Side-chain substitutions in a minibinder against S-adenosylmethionine tRNA ribosyltransferase

The target is S-adenosylmethionine tRNA ribosyltransferase from Mycobacteriaceae.

Target sequence: MRQRLESSIQALAEHRGPKSSICPSDAARAIGGDNWRELMDDAREAARRLARSGDAEITQRGDVVDPDGEWTGPIRIRRARP

Starting binder sequence: SQEELEAIIAFAENLARRAFAYMSPSEKYYAEVDKILATLKKRMGLSEKQAKDVKYALWELVADIEEEEEEAQ

Predicted structure:
């Protein structure tokens, strides 16, 4: 499940480009449909994994956050800038 | 039940949208969502699963609003 969520996040973020962002729920909905809330923990962890590898950036309140940080609350995800 | 959960979520989202109408900038939405969630959890006796589902519904609402604000610029 996590690998499917990572792939979905990466594809969605790539499609939106570096100036726009997605939410973890976009990927969770693509994979789980109406069960998306049950996938949110996995989706947020998938986002951390992508950010650790440099494939994405996680933002909160407009600021890039540390993928290993103890942040909580809504996040957005965007393609890593070249 | 699922029907009960959806009613709780709809109520929480409506409450949040009303509160957000009196707020700016969007940074204050994060704190307000935490307050709403804590209040509903206590007053309605939400299970941990129900509270998590309401939490993600409200977090998604904030994310949607932020996206709308970003697109409006």
């Amino acid at each position: 499940m996590r690998q499917r969520l990572e792939s979905s996040i990466q594809a969605l973020a790539e499609h939106r480009g570096p100036k726009s962002s997605i939410c973890p729920s976009d990927a969770a909905r693509a994979i789980g449909g109406d069960n998306w809330r049950e996938l949110m923990d996995d989706a947020r962890e998938a986002a951390r994994r992508l950010a650790r590898s440099g494939d994405a950036e996680i933002t909160q309140r407009g600021d890039v956050v540390d993928p290993d940080g103890e942040w909580t609350g809504p996040i957005r995800i965007r393609r890593a800038r070249p | 039940s699922q029907e009960e959960l959806e009613a709780i979520i709809a109520f929480a989202e409506n409450l949040a949208r009303r509160a957000f109408a009196y707020m700016s900038p969007s940074e204050k939405y994060y704190a307000e969502v935490d307050k709403i969630l804590a209040t509903l959890k206590k007053r309605m006796g939400l299970s941990e699963k129900q509270a998590k589902d309401v939490k993600y519904a409200l977090w998604e609402l904030v994310a949607d609003i932020e996206e709308e604000e970003e697109e409006a610029q």

All structures and binding outcomes described here are computed predictions, and none has been measured experimentally.

The first variant, R17K+D34Y, is predicted to destabilize the complex relative to the starting design, which serves as the baseline until a variant improves on it. Binder position 17, in helix 1, has no steady target contact as either arginine or lysine. In helix 2, Tyr34 gains a hydrogen bond to target Thr72 that Asp34 lacked, so the contacts do not explain the decline.

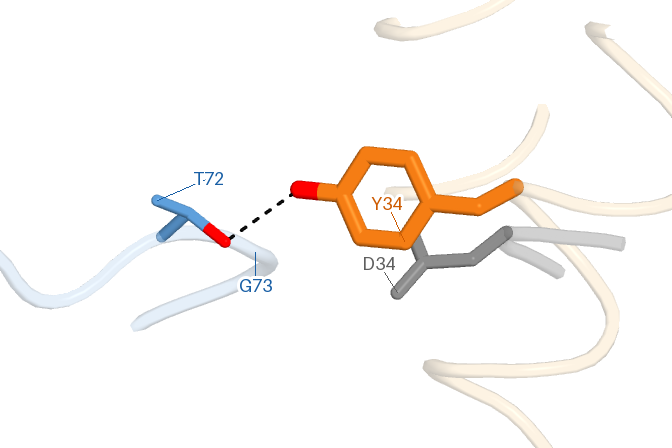
D34Y beside target Thr72 and Gly73, with the old side chain in gray, the new one in orange and target residues in blue. Here and below, any dashes link polar atoms that lie close in one sampled model; a bond that most other predictions lack is treated as absent in the text.

E6D+Y56V is predicted to destabilize the complex strongly, and the binder can no longer be placed reliably. In the baseline, Glu6 of helix 1 forms a salt bridge with target Arg37, while Tyr56 of helix 3 lies against target Trp36, Met40 and Arg44 and hydrogen-bonds to Asp41. Valine has neither the reach nor the hydroxyl for that role, although shortening the acid at position 6 may also contribute.

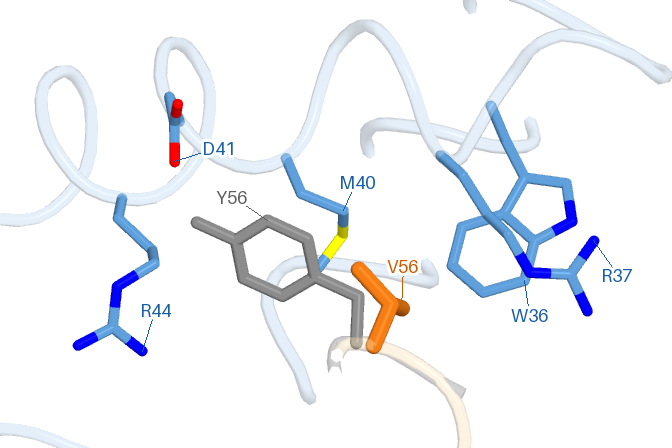
Y56V with target Trp36, Arg37, Met40, Asp41 and Arg44.

For I9V+Y30N, the prediction is a less stable complex. Binder Ile9 in helix 1 rests against target Arg37, and Tyr30 in helix 2 covers target Gln60, Arg61 and Pro74. Both replacements offer less nonpolar surface, which could weaken this packing, but the variant's pose is too uncertain to show what they touch.

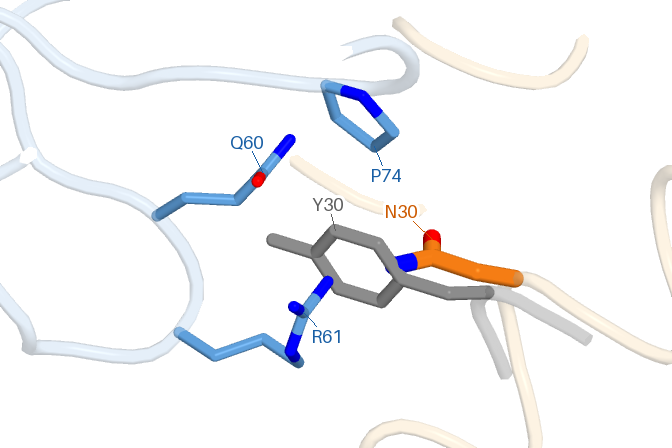
Y30N with target Gln60, Arg61 and Pro74.

The pair Y30W+W59M is also predicted to be destabilizing. Binder Trp30 keeps target Pro74 but exchanges Gln60 and Arg61 for Thr72 and Gly73. In helix 3, Trp59 spans target Arg44, Gly73 and Pro74, whereas Met59 reaches only Gly73. Binder Asp53 and Glu70 also lose target Arg37 and Arg76, respectively. A flexible methionine may be a poor replacement for the broad indole ring, though its effect is not isolated.

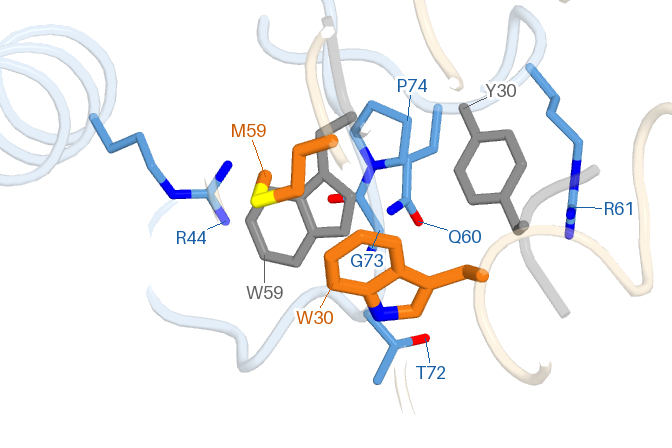
Y30W+W59M among target Arg44, Gln60, Arg61, Thr72, Gly73 and Pro74.

T39S+D53T lowers the predicted stability of the complex. Binder position 39 in helix 2 stays out of contact, and Thr53 in helix 3 meets target Arg37 as Asp53 did. Packing increases elsewhere, but the salt bridge from binder Glu70 to target Arg76 disappears. Removing a negative charge near Arg37 may be costly even where no salt bridge existed.

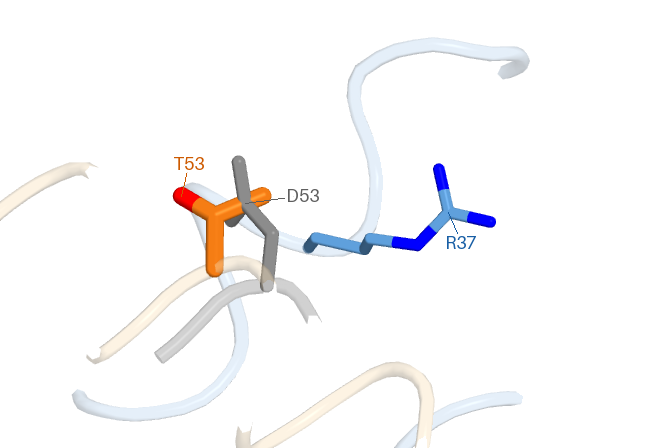
D53T next to target Arg37.

A large destabilization is predicted for Y56K+E70W, with no dependable binding arrangement. Lysine removes the binder ring that lay against target Trp36, Met40 and Arg44, and although it could pair with Asp41, it would bring positive charge close to arginines. Tryptophan at position 70, late in helix 3, cannot maintain the salt bridge to target Arg76. Either change could contribute.

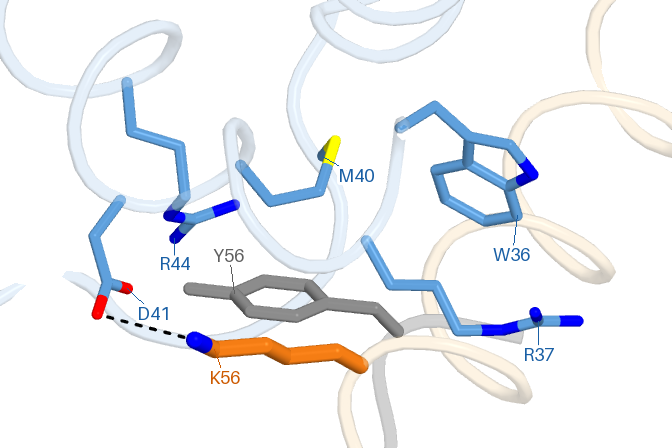
Y56K amid target Trp36, Arg37, Met40, Asp41 and Arg44.

E60Y+E67W is predicted to destabilize the complex severely, leaving the pose unresolved. Both glutamates lie in binder helix 3. Glu60 hydrogen-bonds to target Ser25 and pairs with Arg29, despite the like charge of nearby Asp26, while Glu67 pairs with target Arg16 and leans on Arg76. Bulky, neutral rings forfeit these salt bridges and may also crowd a polar surface.

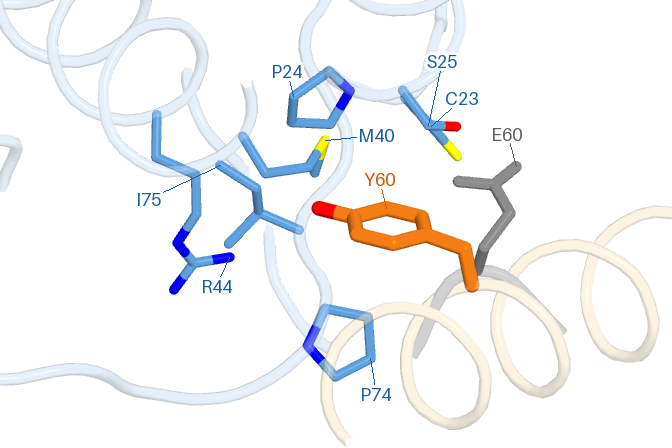
E60Y with target residues including Cys23, Pro24, Ser25 and Met40.

F11E+E70R is predicted to stabilize the complex and becomes the baseline. Binder position 11 in helix 1 has no steady contact before or after. Arg70 gives up the glutamate's salt bridge to target Arg76, instead lying along Arg61 and Gly62 and hydrogen-bonding to the Arg61 backbone. Target Arg76 now pairs with binder Asp64 and touches Ala63, while binder Glu60 gains target Cys23 and Tyr30 loses target Gln60. The binder thus seems to acquire a new anchor while keeping Arg76 paired, although Glu11 may help indirectly.

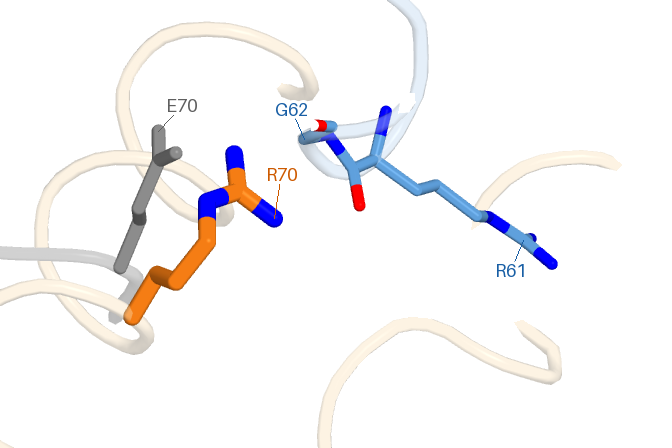
E70R near target Arg61 and Gly62, with the old binder superimposed on the new pose.

Against this baseline, W59D+D64Q is predicted to be strongly destabilizing, and no reliable pose emerges. Aspartate replaces the binder ring that covered target Arg44, Gly73 and Pro74 with a small charged group, poorly suited to packing against glycine and proline. Gln64 lacks the charge that paired Asp64 with target Arg76. The variant probably sacrifices both packing and electrostatic attraction.

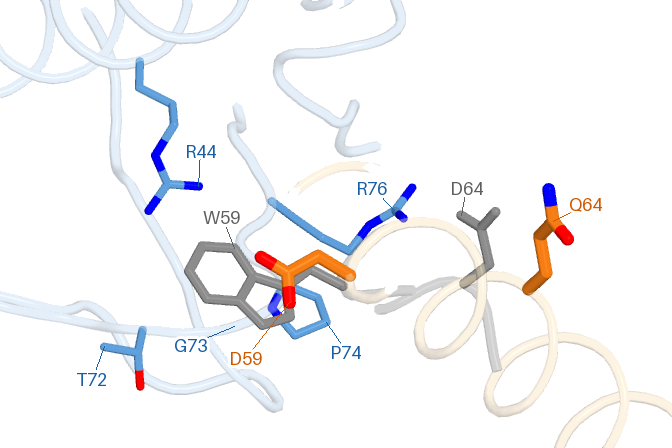
W59D+D64Q with target Arg44, Thr72, Gly73, Pro74 and Arg76.

With Y30M+E71Q, the complex is predicted to become more stable, and both substitutions join the baseline. Binder Met30 retains target Pro74 but releases Arg61. Near the end of helix 3, Gln71 grazes target Lys19, where Glu71 had no steady partner, and binder Glu67 loses a hydrogen bond to target Ser21. These contacts do not readily explain the gain. Methionine may fit the proline better, or an acidic helix may benefit from shedding a charge.

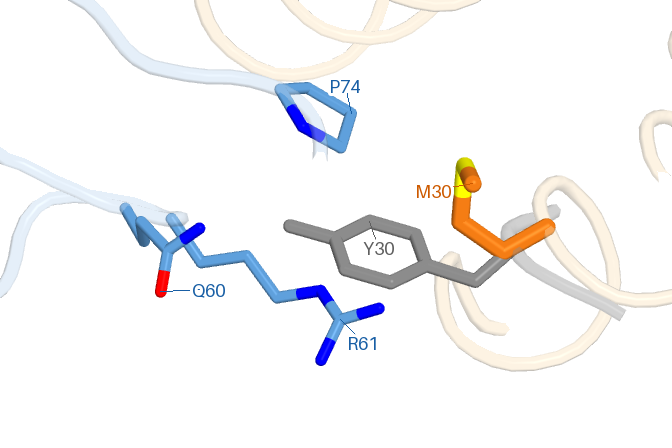
Y30M beside target Gln60, Arg61 and Pro74.

E60D+R70A is predicted to destabilize this updated complex. Binder Glu60 fits against target Cys23, Ser25 and Met40 and hydrogen-bonds to both the side chain and backbone of Ser25. The shorter Asp60 keeps only Cys23 and the side-chain hydrogen bond, while Ala70 loses the arginine's contact with target Gly62. Binder Glu67 regains target Ser21, but this apparently does not offset the reduced reach at one or both positions.

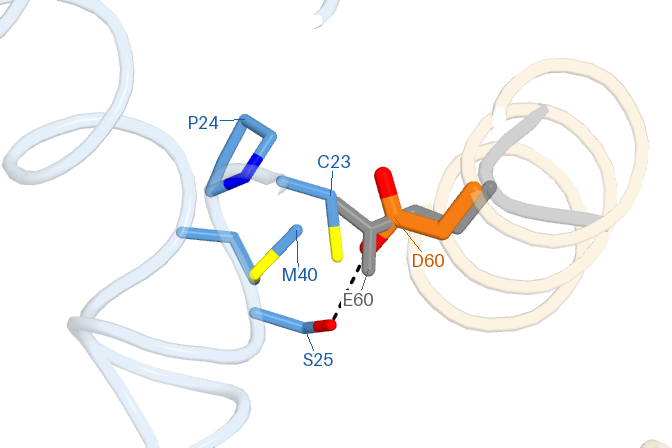
E60D with target Cys23, Pro24, Ser25 and Met40.

Predicted stability also falls with K52R+D64N. In helix 3, Lys52 forms a salt bridge with target Asp41, whereas Arg52 merely rests against Glu38, and neutral Asn64 lets go of target Arg76. Binder Glu6 and Glu27 lose their salt bridges to target Arg37 and Arg61, although Glu60 gains one to target Arg29. Even conservative substitutions appear able to rearrange charge pairing across this interface.

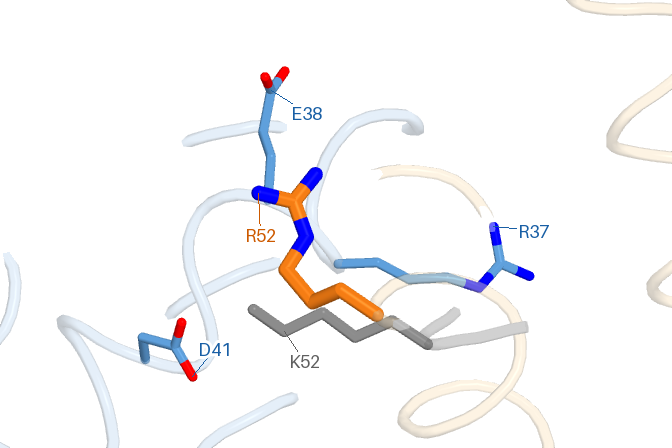
K52R near target Arg37, Glu38 and Asp41.

K28E+R70E is predicted to destabilize the complex greatly. Binder position 28 in helix 2 makes no steady contact with either charge. The restored Glu70 loses target Gly62 without recovering its original bridge to Arg76. Despite some new packing, binder Glu27 loses its bridge to target Arg61, and Glu60 loses target Cys23 and the Ser25 backbone. Both reversals make an acidic binder more negative, which might disturb its helices or their placement.

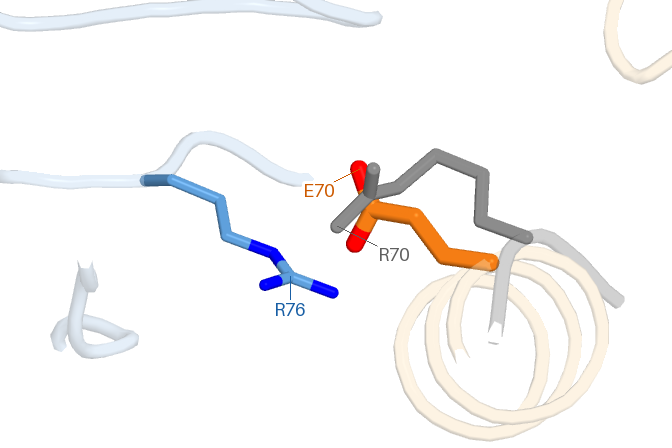
R70E and target Arg76, with the old binder overlaid on the new pose.

The prediction for Q2K+E60Y is a far less stable complex of uncertain geometry. Gln2, at the binder's amino terminus, only brushes target Asp34, whereas Glu60 is closely engaged with target Cys23, Ser25 and Met40. Tyrosine at position 60 has now accompanied a large loss alongside different partner substitutions, making it the likelier cause, perhaps because its ring cannot reproduce the carboxylate's hydrogen bonds.

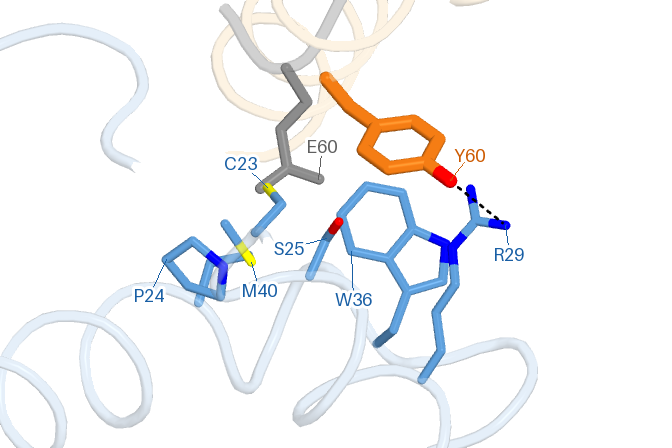
E60Y among target Cys23, Pro24, Ser25, Arg29, Trp36 and Met40.

I9Q+E27A has a destabilizing predicted effect. Binder Gln9 trades the isoleucine's packing against target Arg37 for a hydrogen bond, and Leu5 now also packs against that arginine. In helix 2, Ala27 scarcely reaches target Arg61, to which Glu27 offered both packing and a salt bridge, and binder Ala63 loses target Arg76. The new hydrogen bond seems insufficient to replace what is removed.

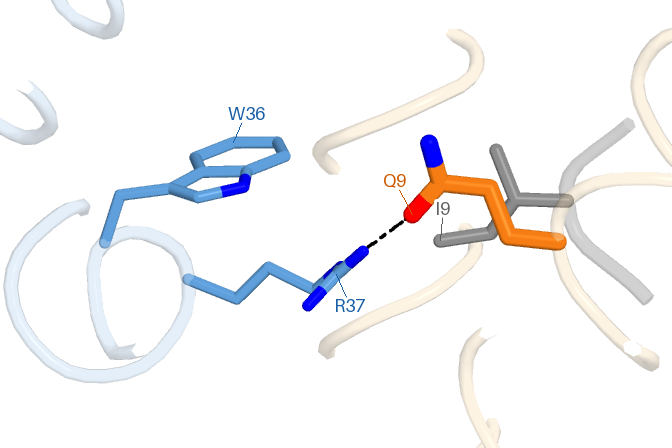
I9Q beside target Trp36 and Arg37.

I9D+Y56L is predicted to destabilize the complex sharply, and the binder's position becomes indeterminate. Asp9 could in principle pair with target Arg37, but it removes the nonpolar surface of Ile9. Leu56 remains hydrophobic yet lacks the flat ring that meets target Met40 and Arg44 and the hydroxyl suited to Asp41. Together with the valine and lysine variants, this suggests a specific need for tyrosine's features.

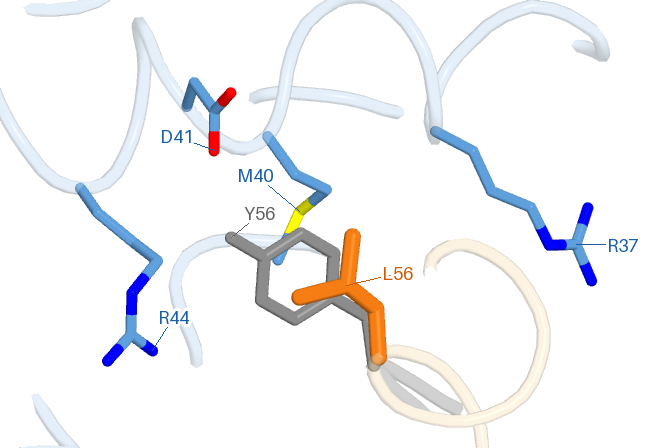
Y56L with target Arg37, Met40, Asp41 and Arg44.

For D53T+E67D, the predicted destabilization is large. Binder Thr53 still contacts target Arg37, and Asp67 forms a salt bridge with target Arg76, against which Glu67 only packed. However, binder Ala63 shifts from target Arg76 to Pro74, Glu60 leaves target Met40, and Glu27 loses its bridge to target Arg61. The shorter acid may gain its partner at the expense of the wider fit, though D53T also appeared in an earlier unfavorable variant.

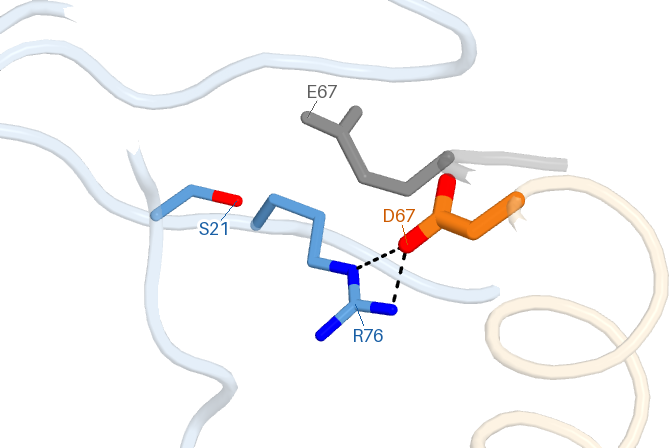
E67D near target Ser21 and Arg76.

L5E+W59F is likewise predicted to make the complex much less stable. In helix 1, Glu5 loses the leucine's faint contact with target Arg37. Phe59 meets the same target residues as tryptophan, Arg44, Gly73 and Pro74, while binder Glu27 loses its bridge to target Arg61 and Ala63 parts from target Arg76. The smaller ring may cover its site less fully, but the contacts account poorly for so large an effect.

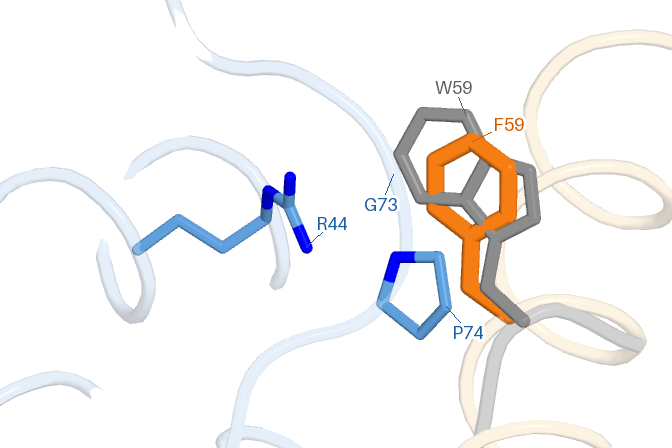
W59F against target Arg44, Gly73 and Pro74.

E27H+E66Q leaves predicted stability essentially unchanged, and the baseline is retained. Binder Glu27 in helix 2 and Glu66 in helix 3 both pack against target Arg61 and form salt bridges with it. His27 makes only glancing contact, and Gln66 keeps the packing alone. These bridges therefore seem dispensable, which cautions against blaming earlier declines on the loss of the Glu27 bridge.

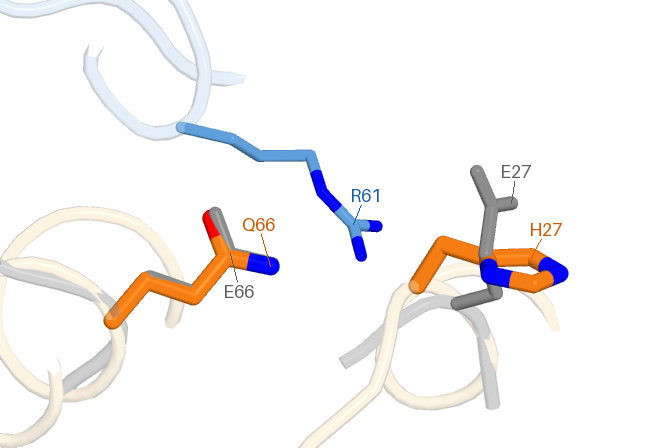
E27H+E66Q around target Arg61.

The best design overall carries F11E+Y30M+E70R+E71Q. It is predicted to form a far more stable complex than the starting design, with a confidently modelled interface.

Final binder sequence: SQEELEAIIAEAENLARRAFAYMSPSEKYMAEVDKILATLKKRMGLSEKQAKDVKYALWELVADIEEEERQAQ

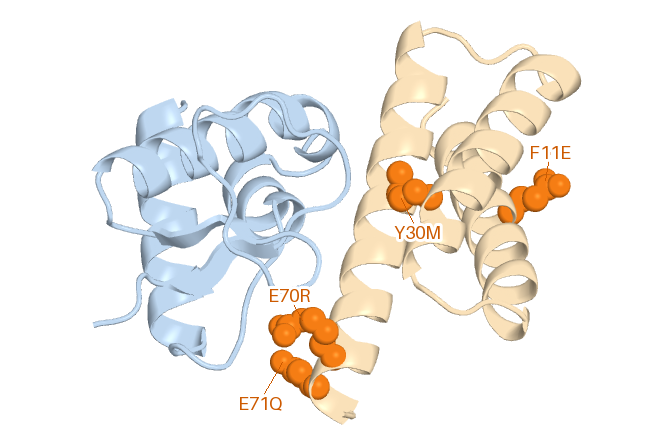
The whole final complex, with the target in pale blue, the binder in pale orange and side chains that differ from the start as orange spheres.

Because every variant combines substitutions, the preferences of individual positions remain inferences. The predictions favor an interface carried by binder helix 3, with Tyr56 offering a ring to target Met40 and Arg44 and a hydrogen bond to Asp41, Trp59 covering target Arg44, Gly73 and Pro74, and Glu60 reaching the side chain and backbone of target Ser25. Around this core, they favor lysine at 52 opposite target Asp41, aspartate at 64 and glutamate at 67 beside target Arg76, and arginine at 70 against target Gly62. Target Arg37 is best served by binder Glu6, Ile9 and Asp53, and target Pro74 by a flexible nonpolar methionine at 30, whereas salt bridges to target Arg61 appear optional. The predictions disfavor smaller or nonaromatic side chains at 56 and 59, a ring or shorter acid at 60, neutral amides at 64, and a return to negative charge at 70. They also give little reward for a new hydrogen bond or salt bridge obtained at the cost of the surrounding packing.